Nanobody design against a hemerythrin-like domain-containing protein

The target is a hemerythrin-like domain-containing protein, from a family known for its helical bundle fold. The site considered here lies on its helices and mixes acidic side chains, lysines and hydrophobic residues.

Target sequence: MTQIEWDDSLSVGIKLIDEQHKMLIQRIKDLSDAVEQARGLEKILQTLDFMIDYTEFHFSTEEKHMKKLGYPAFDVHKKQHDEFNSTLDCLVEDFEEEGATDALSISINTFLINWLVKHIKSMDKKFGEFLQKKEFEI

Starting nanobody (VHH, 116 residues): QLQLVESGGGLVQAGGSMRLSCAASGSVSGYRTGWHRQAPGKQRELVAAIYKRFTFYDDSVKGRFTISRDNTKNTVYLQMNSLKVEDTAVYYCARDDDDDTGLDYWGQGTQVTVSS

The predicted pose of the binder on its target:
């Protein structure tokens, strides 16, 4: 499976958000490892449950900062967060109904990797650039 | 309107311990709640935060400070161990707002002074 690694170029300049991105990256790696090593349904569901709750923590943190600072693309960013949450809820329901089939496990892992890579490298980097510009102007 | 009241601050010698409490007039369980501090002449900085089962700590306090929450009392705690003179600041409790205003709720702060 494709993996994402943290490096300092992914930093957005807020310590809490950077730590949240590192944690999400690590949990996706844990999910990928559990799938590849066939560690079983319980480990996959534990990792996914952690990711669901942690994603809520992460999105609310970003949205709070964006609103506080008047980030111009807040509505676009929040829409991406809402779509992720809705998609994730549907996939979790599929897990609960069908169990941890190999196909479903690969699909949700691929979804999470692709979404997180796009989110960090596209949306969050732009927010980080805005924060740096805003700080210099204060 | 949510009220946050900090308590537990005071004077302590370096290497000592202190526990701060933040009593809220409303729920803290569904919201990000945290402790910030501000030393004289410095910007306010996030020290620790709690949201559901997740915690965050600034690197300067990791391993020394522990944040916790009692949902039945709507209270958030900060246990501070191995205190350093550099930890001297006014400590503020803060919680996320209830609406889209983007404003947090803040307490009035409690002074922590660490003497050498």
């Amino acid at each position: 499976m494709t993996q994402i690694e943290w490096d300092d170029s992914l930093s957005v300049g807020i310590k809490l958000i950077d730590e949240q991105h590192k944690m999400l990256i690590q949990r996706i790696k844990d999910l990928s490892d559990a799938v590849e090593q066939a560690r079983g349904l319980e480990k996959i569901l534990q990792t996914l449950d952690f990711m669901i709750d942690y994603t809520e923590f992460h999105f609310s943190t970003e949205e709070k900062h964006m609103k506080k600072l008047g980030y111009p693309a807040f509505d676009v960013h929040k829409k991406q967060h809402d779509e992720f949450n809705s998609t994730l809820d549907c996939l979790v329901e599929d897990f609960e109904e069908e169990g941890a089939t190999d196909a479903l496990s690969i699909s949700i892992n691929t979804f999470l990797i692709n979404w997180l890579v796009k989110h960090i490298k596209s949306m969050d980097k732009k927010f980080g650039e805005f924060l740096q510009k805003k700080e210099f102007e204060i | 309107q949510l009220q946050l009241v900090e308590s537990g601050g005071g004077l302590v010698q370096a290497g000592g311990s202190m526990r701060l409490s933040c009593a809220a007039s409303g729920s803290v369980s569904g919201y990000r709640t945290g402790w910030h501090r501000q030393a004289p002449g410095k910007q306010r900085e996030l020290v620790a935060a709690i949201y559901k089962r997740f915690t965050f700590y600034d690197d300067s306090v990791k391993g020394r400070f522990t944040i916790s929450r009692d949902n039945t009392k709507n209270t958030v705690y900060l246990q501070m161990n191995s205190l350093k003179v550099e930890d001297t600041a006014v400590y503020y409790c803060a919680r996320d707002d209830d609406d889209d205003t983007g404003l947090d709720y803040w307490g009035q702060g409690t002074q922590v002074t660490v003497s050498s």

All structures and effects described here come from computation, with no experimental measurement. Residues are numbered sequentially along each chain, without an antibody numbering scheme. Each candidate is made from the best design so far, called the incumbent, and compared with it. The first incumbent is the starting nanobody, which cannot be placed on the target with confidence.

F54L, in CDR2, is expected to reduce affinity. It replaces an aromatic ring with a smaller, branched hydrophobic side chain. Neither version has a reliable pose, so contacts cannot explain the difference. The nanobody keeps F54.

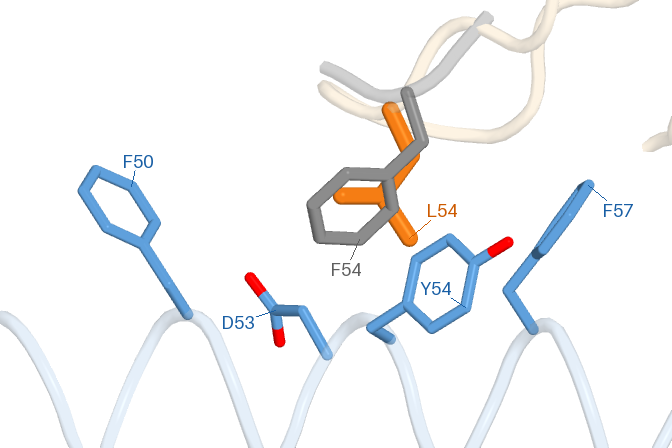
F54L is shown near target F50, D53, Y54 and F57, with the old side chain gray, the new one orange and target residues blue. Dashes in these pictures mark polar contacts in a single prediction; the discussion ignores those that don't recur across predictions.

R53W in CDR2 with D100E in CDR3 has a negative predicted effect. One mutation trades a positive charge for a bulky ring, and the other lengthens an acid. The placement remains uncertain, and neither is kept.

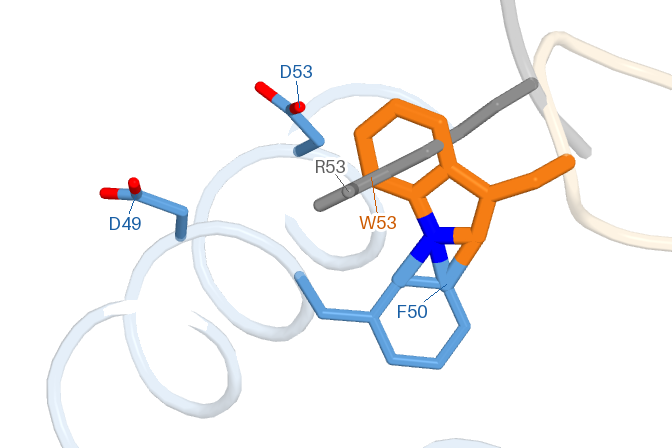
R53W is shown with target D49, F50 and D53.

With D100Q and G102E, both in CDR3, predicted binding is reduced. Together they move a negative charge along the loop and remove a flexible glycine. There is no dependable pose to interpret, and the incumbent stands.

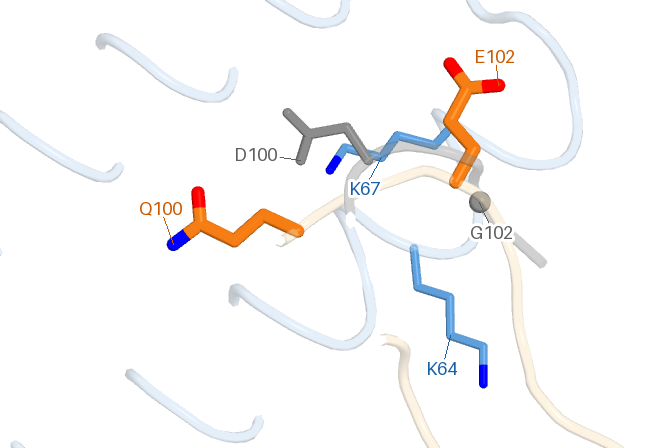
D100Q and G102E appear beside target K64 and K67.

K52D in CDR2 and D96E in CDR3 are together expected to reduce affinity. The charge reversal adds another acid to a nanobody whose CDR3 already holds five consecutive aspartates. Without a settled pose, it is unclear whether that matters. Both mutations are dropped.

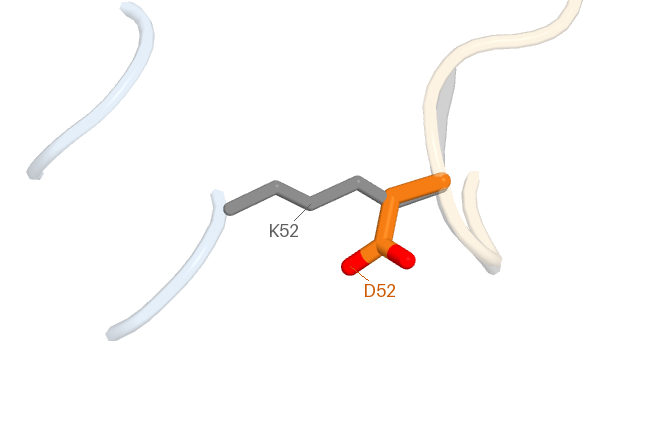
K52D is shown with the old binder laid onto the new pose and no target residue close enough to draw.

For R32F in CDR1 with Y51F in CDR2, the predicted effect is negative. Both remove polar groups, a charged guanidinium and a hydroxyl. The complex is still too uncertain to suggest a cause, and the pair is discarded.

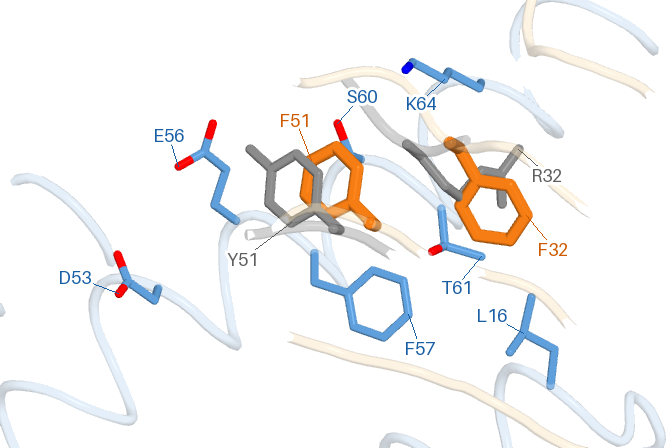
R32F and Y51F are shown among target residues including E56, F57, S60 and T61.

Combining Y51K in CDR2 with D97G in CDR3 reduces predicted binding. An aromatic ring gives way to a flexible cation, and an acid to glycine. No trustworthy contacts emerge, and the starting design stays.

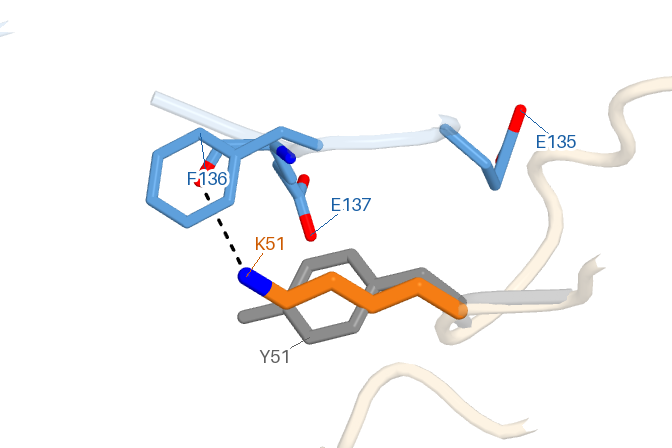
Y51K is shown near target E135, F136 and E137, with the old binder laid onto the new pose.

The CDR3 pair D96L and D99M is expected to reduce affinity. Swapping these acids for hydrophobic side chains does not give the nanobody a well-defined position, so the loss has no structural explanation. Both aspartates remain.

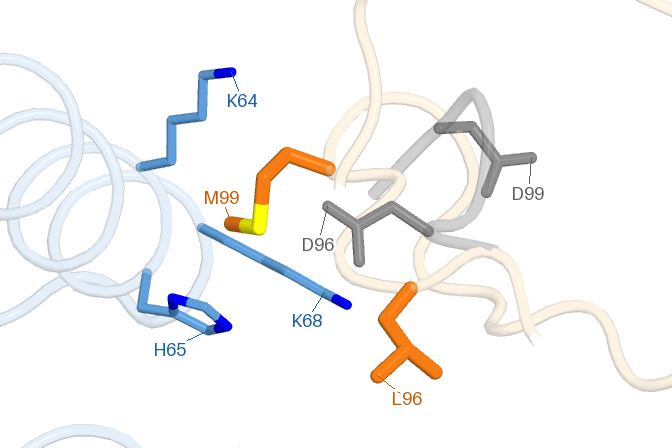
D96L and D99M are shown with target K64, H65 and K68, with the old binder laid onto the new pose.

R53P in CDR2 plus D97A in CDR3 gives a negative predicted effect. Each removes a charge, and proline also restricts the backbone. The binding mode is again unresolved, and neither mutation goes forward.

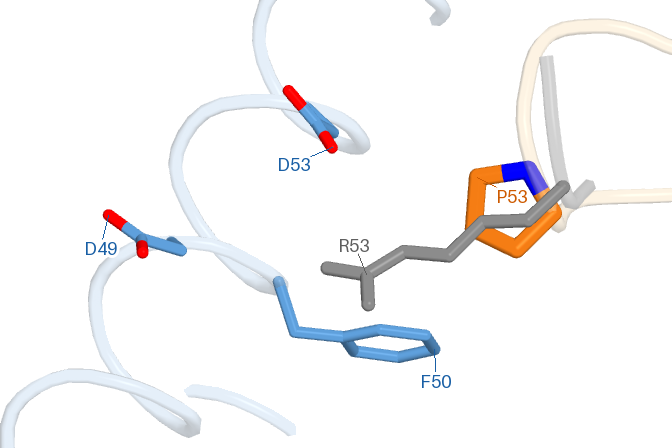
R53P appears with target D49, F50 and D53.

Y51F in CDR2 with D104E in CDR3 is expected to enhance affinity, and this candidate becomes the incumbent. A credible pose now appears. The nanobody's F51 rests against target E56 and F57, while its E104 lies along target K64 and forms a salt bridge with it. Losing the hydroxyl may suit a ring next to F57, and the longer acid may reach the lysine more easily. Neither mutation can take the credit alone, and Y51F has already appeared in a losing pair with R32F.

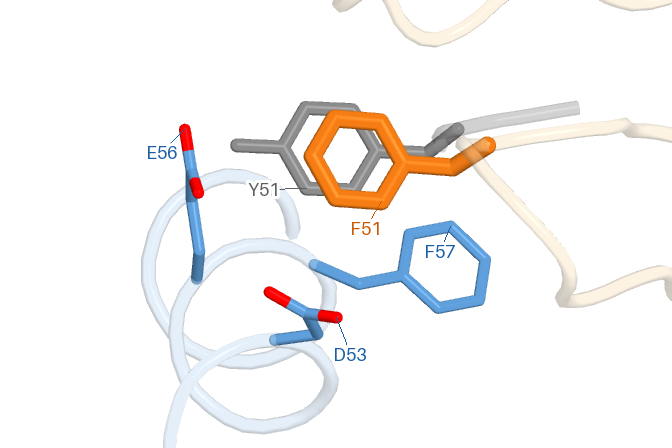
Y51F is shown with target D53, E56 and F57.

D100P, in CDR3, has a strongly negative predicted effect. In the incumbent, D100 sits near the like charge of target E63, but it holds target K67 through both a salt bridge and a backbone hydrogen bond. With proline, the nanobody no longer has a reliable pose. Losing the charge or stiffening the loop could be responsible, and D100 stays.

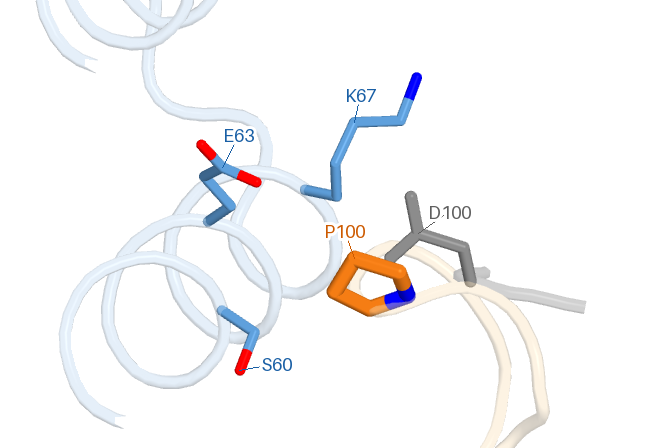
D100P is shown with target S60, E63 and K67.

With R32W in CDR1 and F56Y in CDR2, predicted binding is reduced. The incumbent's R32 lies against target F57, S60 and T61, hydrogen bonding to the latter two, and its F56 contacts target K15, L16 and E19. The candidate's placement is uncertain. Tryptophan may fit poorly beside the target hydroxyls, or tyrosine may disturb the packing near L16. The two cannot be separated, and both are dropped.

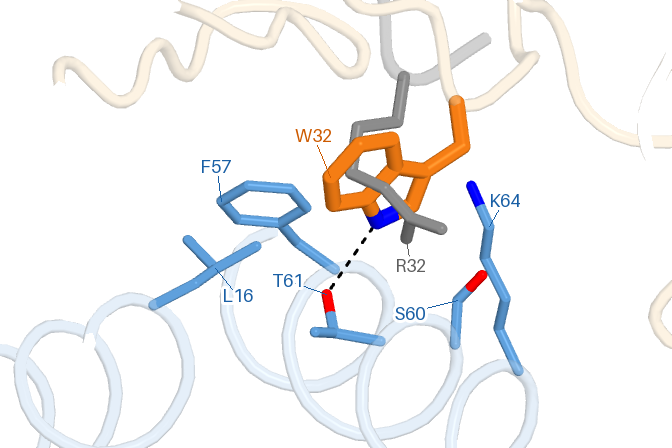
R32W appears among target L16, F57, S60, T61 and K64.

R32H alone, in CDR1, improves predicted binding and is carried forward. Histidine still touches target F57 and T61 and hydrogen bonds to S60. Being shorter and mostly neutral, it avoids the positive charge that arginine places near target K64, which plausibly explains the gain. Elsewhere, nanobody D100 settles against target K67 and is no longer close to E63, while nanobody K52 loses its packing and salt bridge with target D53.

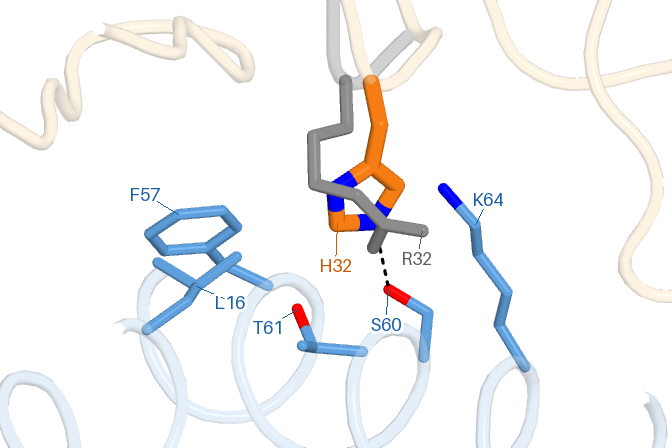
R32H is shown with target L16, F57, S60, T61 and K64.

D100P, now on the H32 incumbent, is expected to reduce affinity. The aspartate's packing and salt bridge with target K67 give way to a backbone hydrogen bond with that lysine. Nanobody H32 gains packing against target S60, and E104 gains a salt bridge to target K68, but these apparently do not compensate. The incumbent is unchanged.

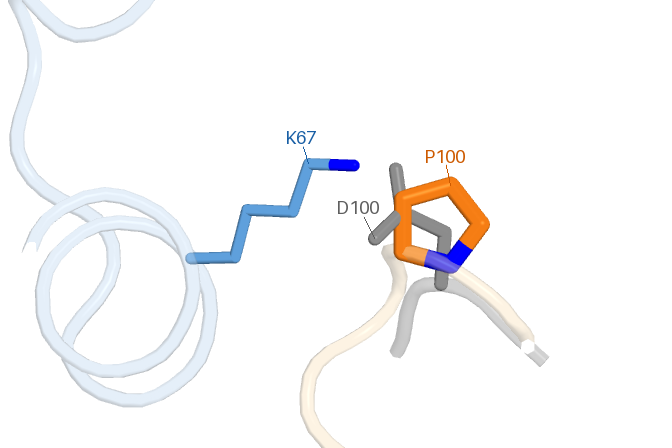
D100P is shown beside target K67.

For H32Q in CDR1 together with D100P in CDR3, the predicted effect is positive, and both enter the incumbent. Glutamine keeps the contact with target F57 and hydrogen bonds to T61, where histidine bonds to S60. P100 gives up the salt bridge to target K67 and only grazes E63 and K64. Meanwhile, nanobody T101 gains contact with K67, and K52 recovers its salt bridge to target D53. Since D100P alone loses against the same incumbent, the gain points to glutamine, at least alongside proline. Its flexible, neutral amide may let the neighboring loops sit better.

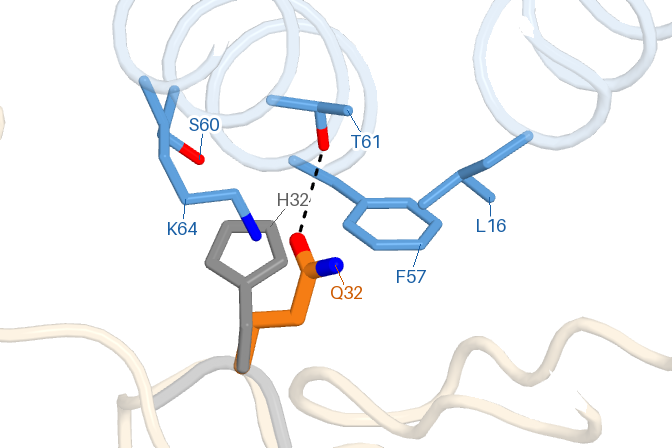
H32Q appears with target L16, F57, S60, T61 and K64.

The adjacent CDR3 mutations P100N and T101I are expected to enhance affinity, and both are kept. Position 100 goes from marginal contact to none that persists. At position 101, threonine touches target K67 and F74, whereas isoleucine reaches E63 and K78 as well. A larger hydrophobic side chain should suit the F74 ring and the carbon stretches of the surrounding charged residues. The contacts thus suggest a role for isoleucine, but removing proline may also relax the loop, and neither change is tested alone.

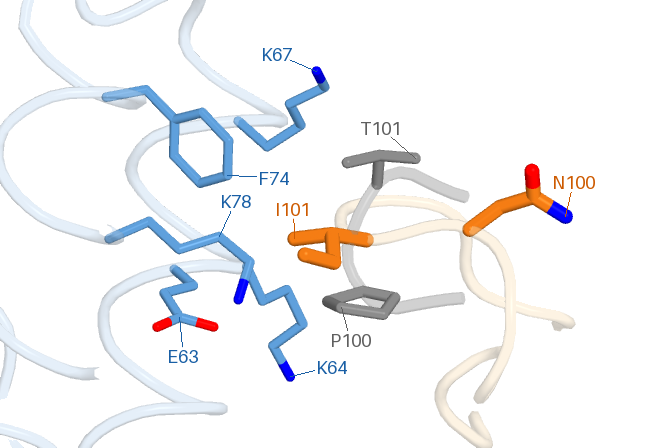
P100N and T101I are shown with target E63, K64, K67, F74 and K78.

Q32F in CDR1 with I101T in CDR3 greatly reduces predicted binding. Phenylalanine cannot reproduce glutamine's side-chain hydrogen bonding near target T61, and threonine offers less hydrophobic surface to the patch around target F74. Either change could explain why the candidate has no convincing pose. The incumbent retains Q32 and I101.

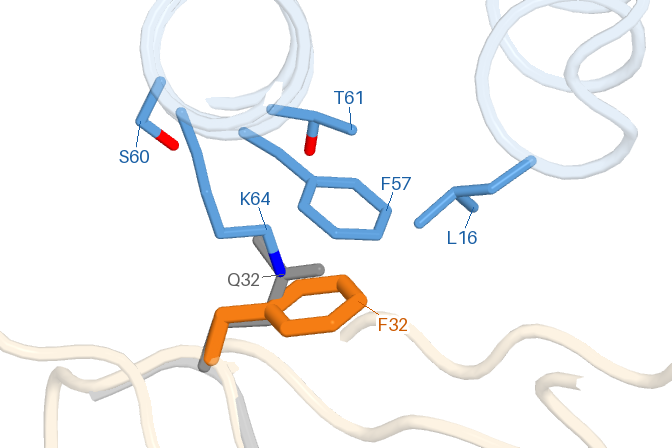
Q32F is shown near target L16, F57, S60, T61 and K64, with the variant laid onto the earlier design's pose.

The best design overall is the candidate that introduces P100N and T101I. Relative to the start it carries R32Q, Y51F, D100N, T101I and D104E. Its predicted binding is greatly improved, although confidence in the modelled interface is only moderate.

Final sequence: QLQLVESGGGLVQAGGSMRLSCAASGSVSGYQTGWHRQAPGKQRELVAAIFKRFTFYDDSVKGRFTISRDNTKNTVYLQMNSLKVEDTAVYYCARDDDDNIGLEYWGQGTQVTVSS

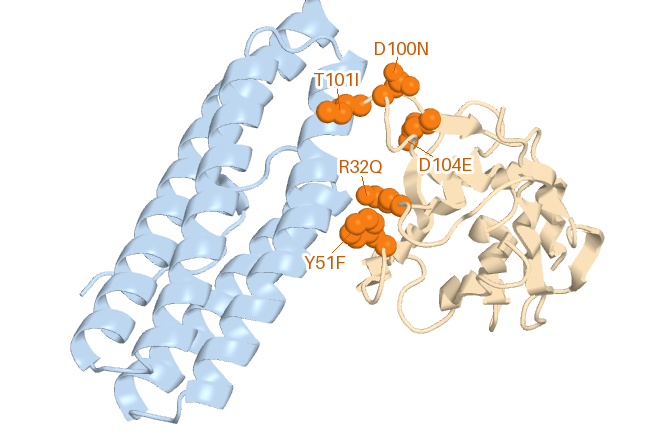
The whole final complex is shown with the target pale blue, the binder pale orange and the side chains that differ from the start as orange spheres.

Against this target, the predictions favor aromatic packing from CDR2, bordered by complementary charges. Nanobody F51 meets target E56 and F57, while F54 covers target F50, D53, Y54 and F57. Nanobody F56 lies against target K15, L16 and E19, with framework L46 also touching L16. Around them, nanobody K52, R53 and D58 form salt bridges with target E56, D53 and K15, respectively. Framework D59 remains near the like charge of target E19, a possible liability that is untested.

In CDR3, the predictions favor acids at 96 and 104 facing target K64, with E104 also reaching K68, and a hydrophobic side chain such as isoleucine at 101 beside target F74. Position 100 needs no lasting contact in the final design, although replacing its aspartate with proline is unfavorable as a lone change. In CDR1, position 32 does best with a neutral polar side chain that can touch target F57 and hydrogen bond to S60 or T61.

The predictions argue against a positive charge at 32 near target K64, and against shrinking nanobody F54 to leucine. They also disfavor phenylalanine or tryptophan at 32 and loss of the matching charges at 52, 53 and 96, though that evidence comes only from paired mutations with uncertain poses.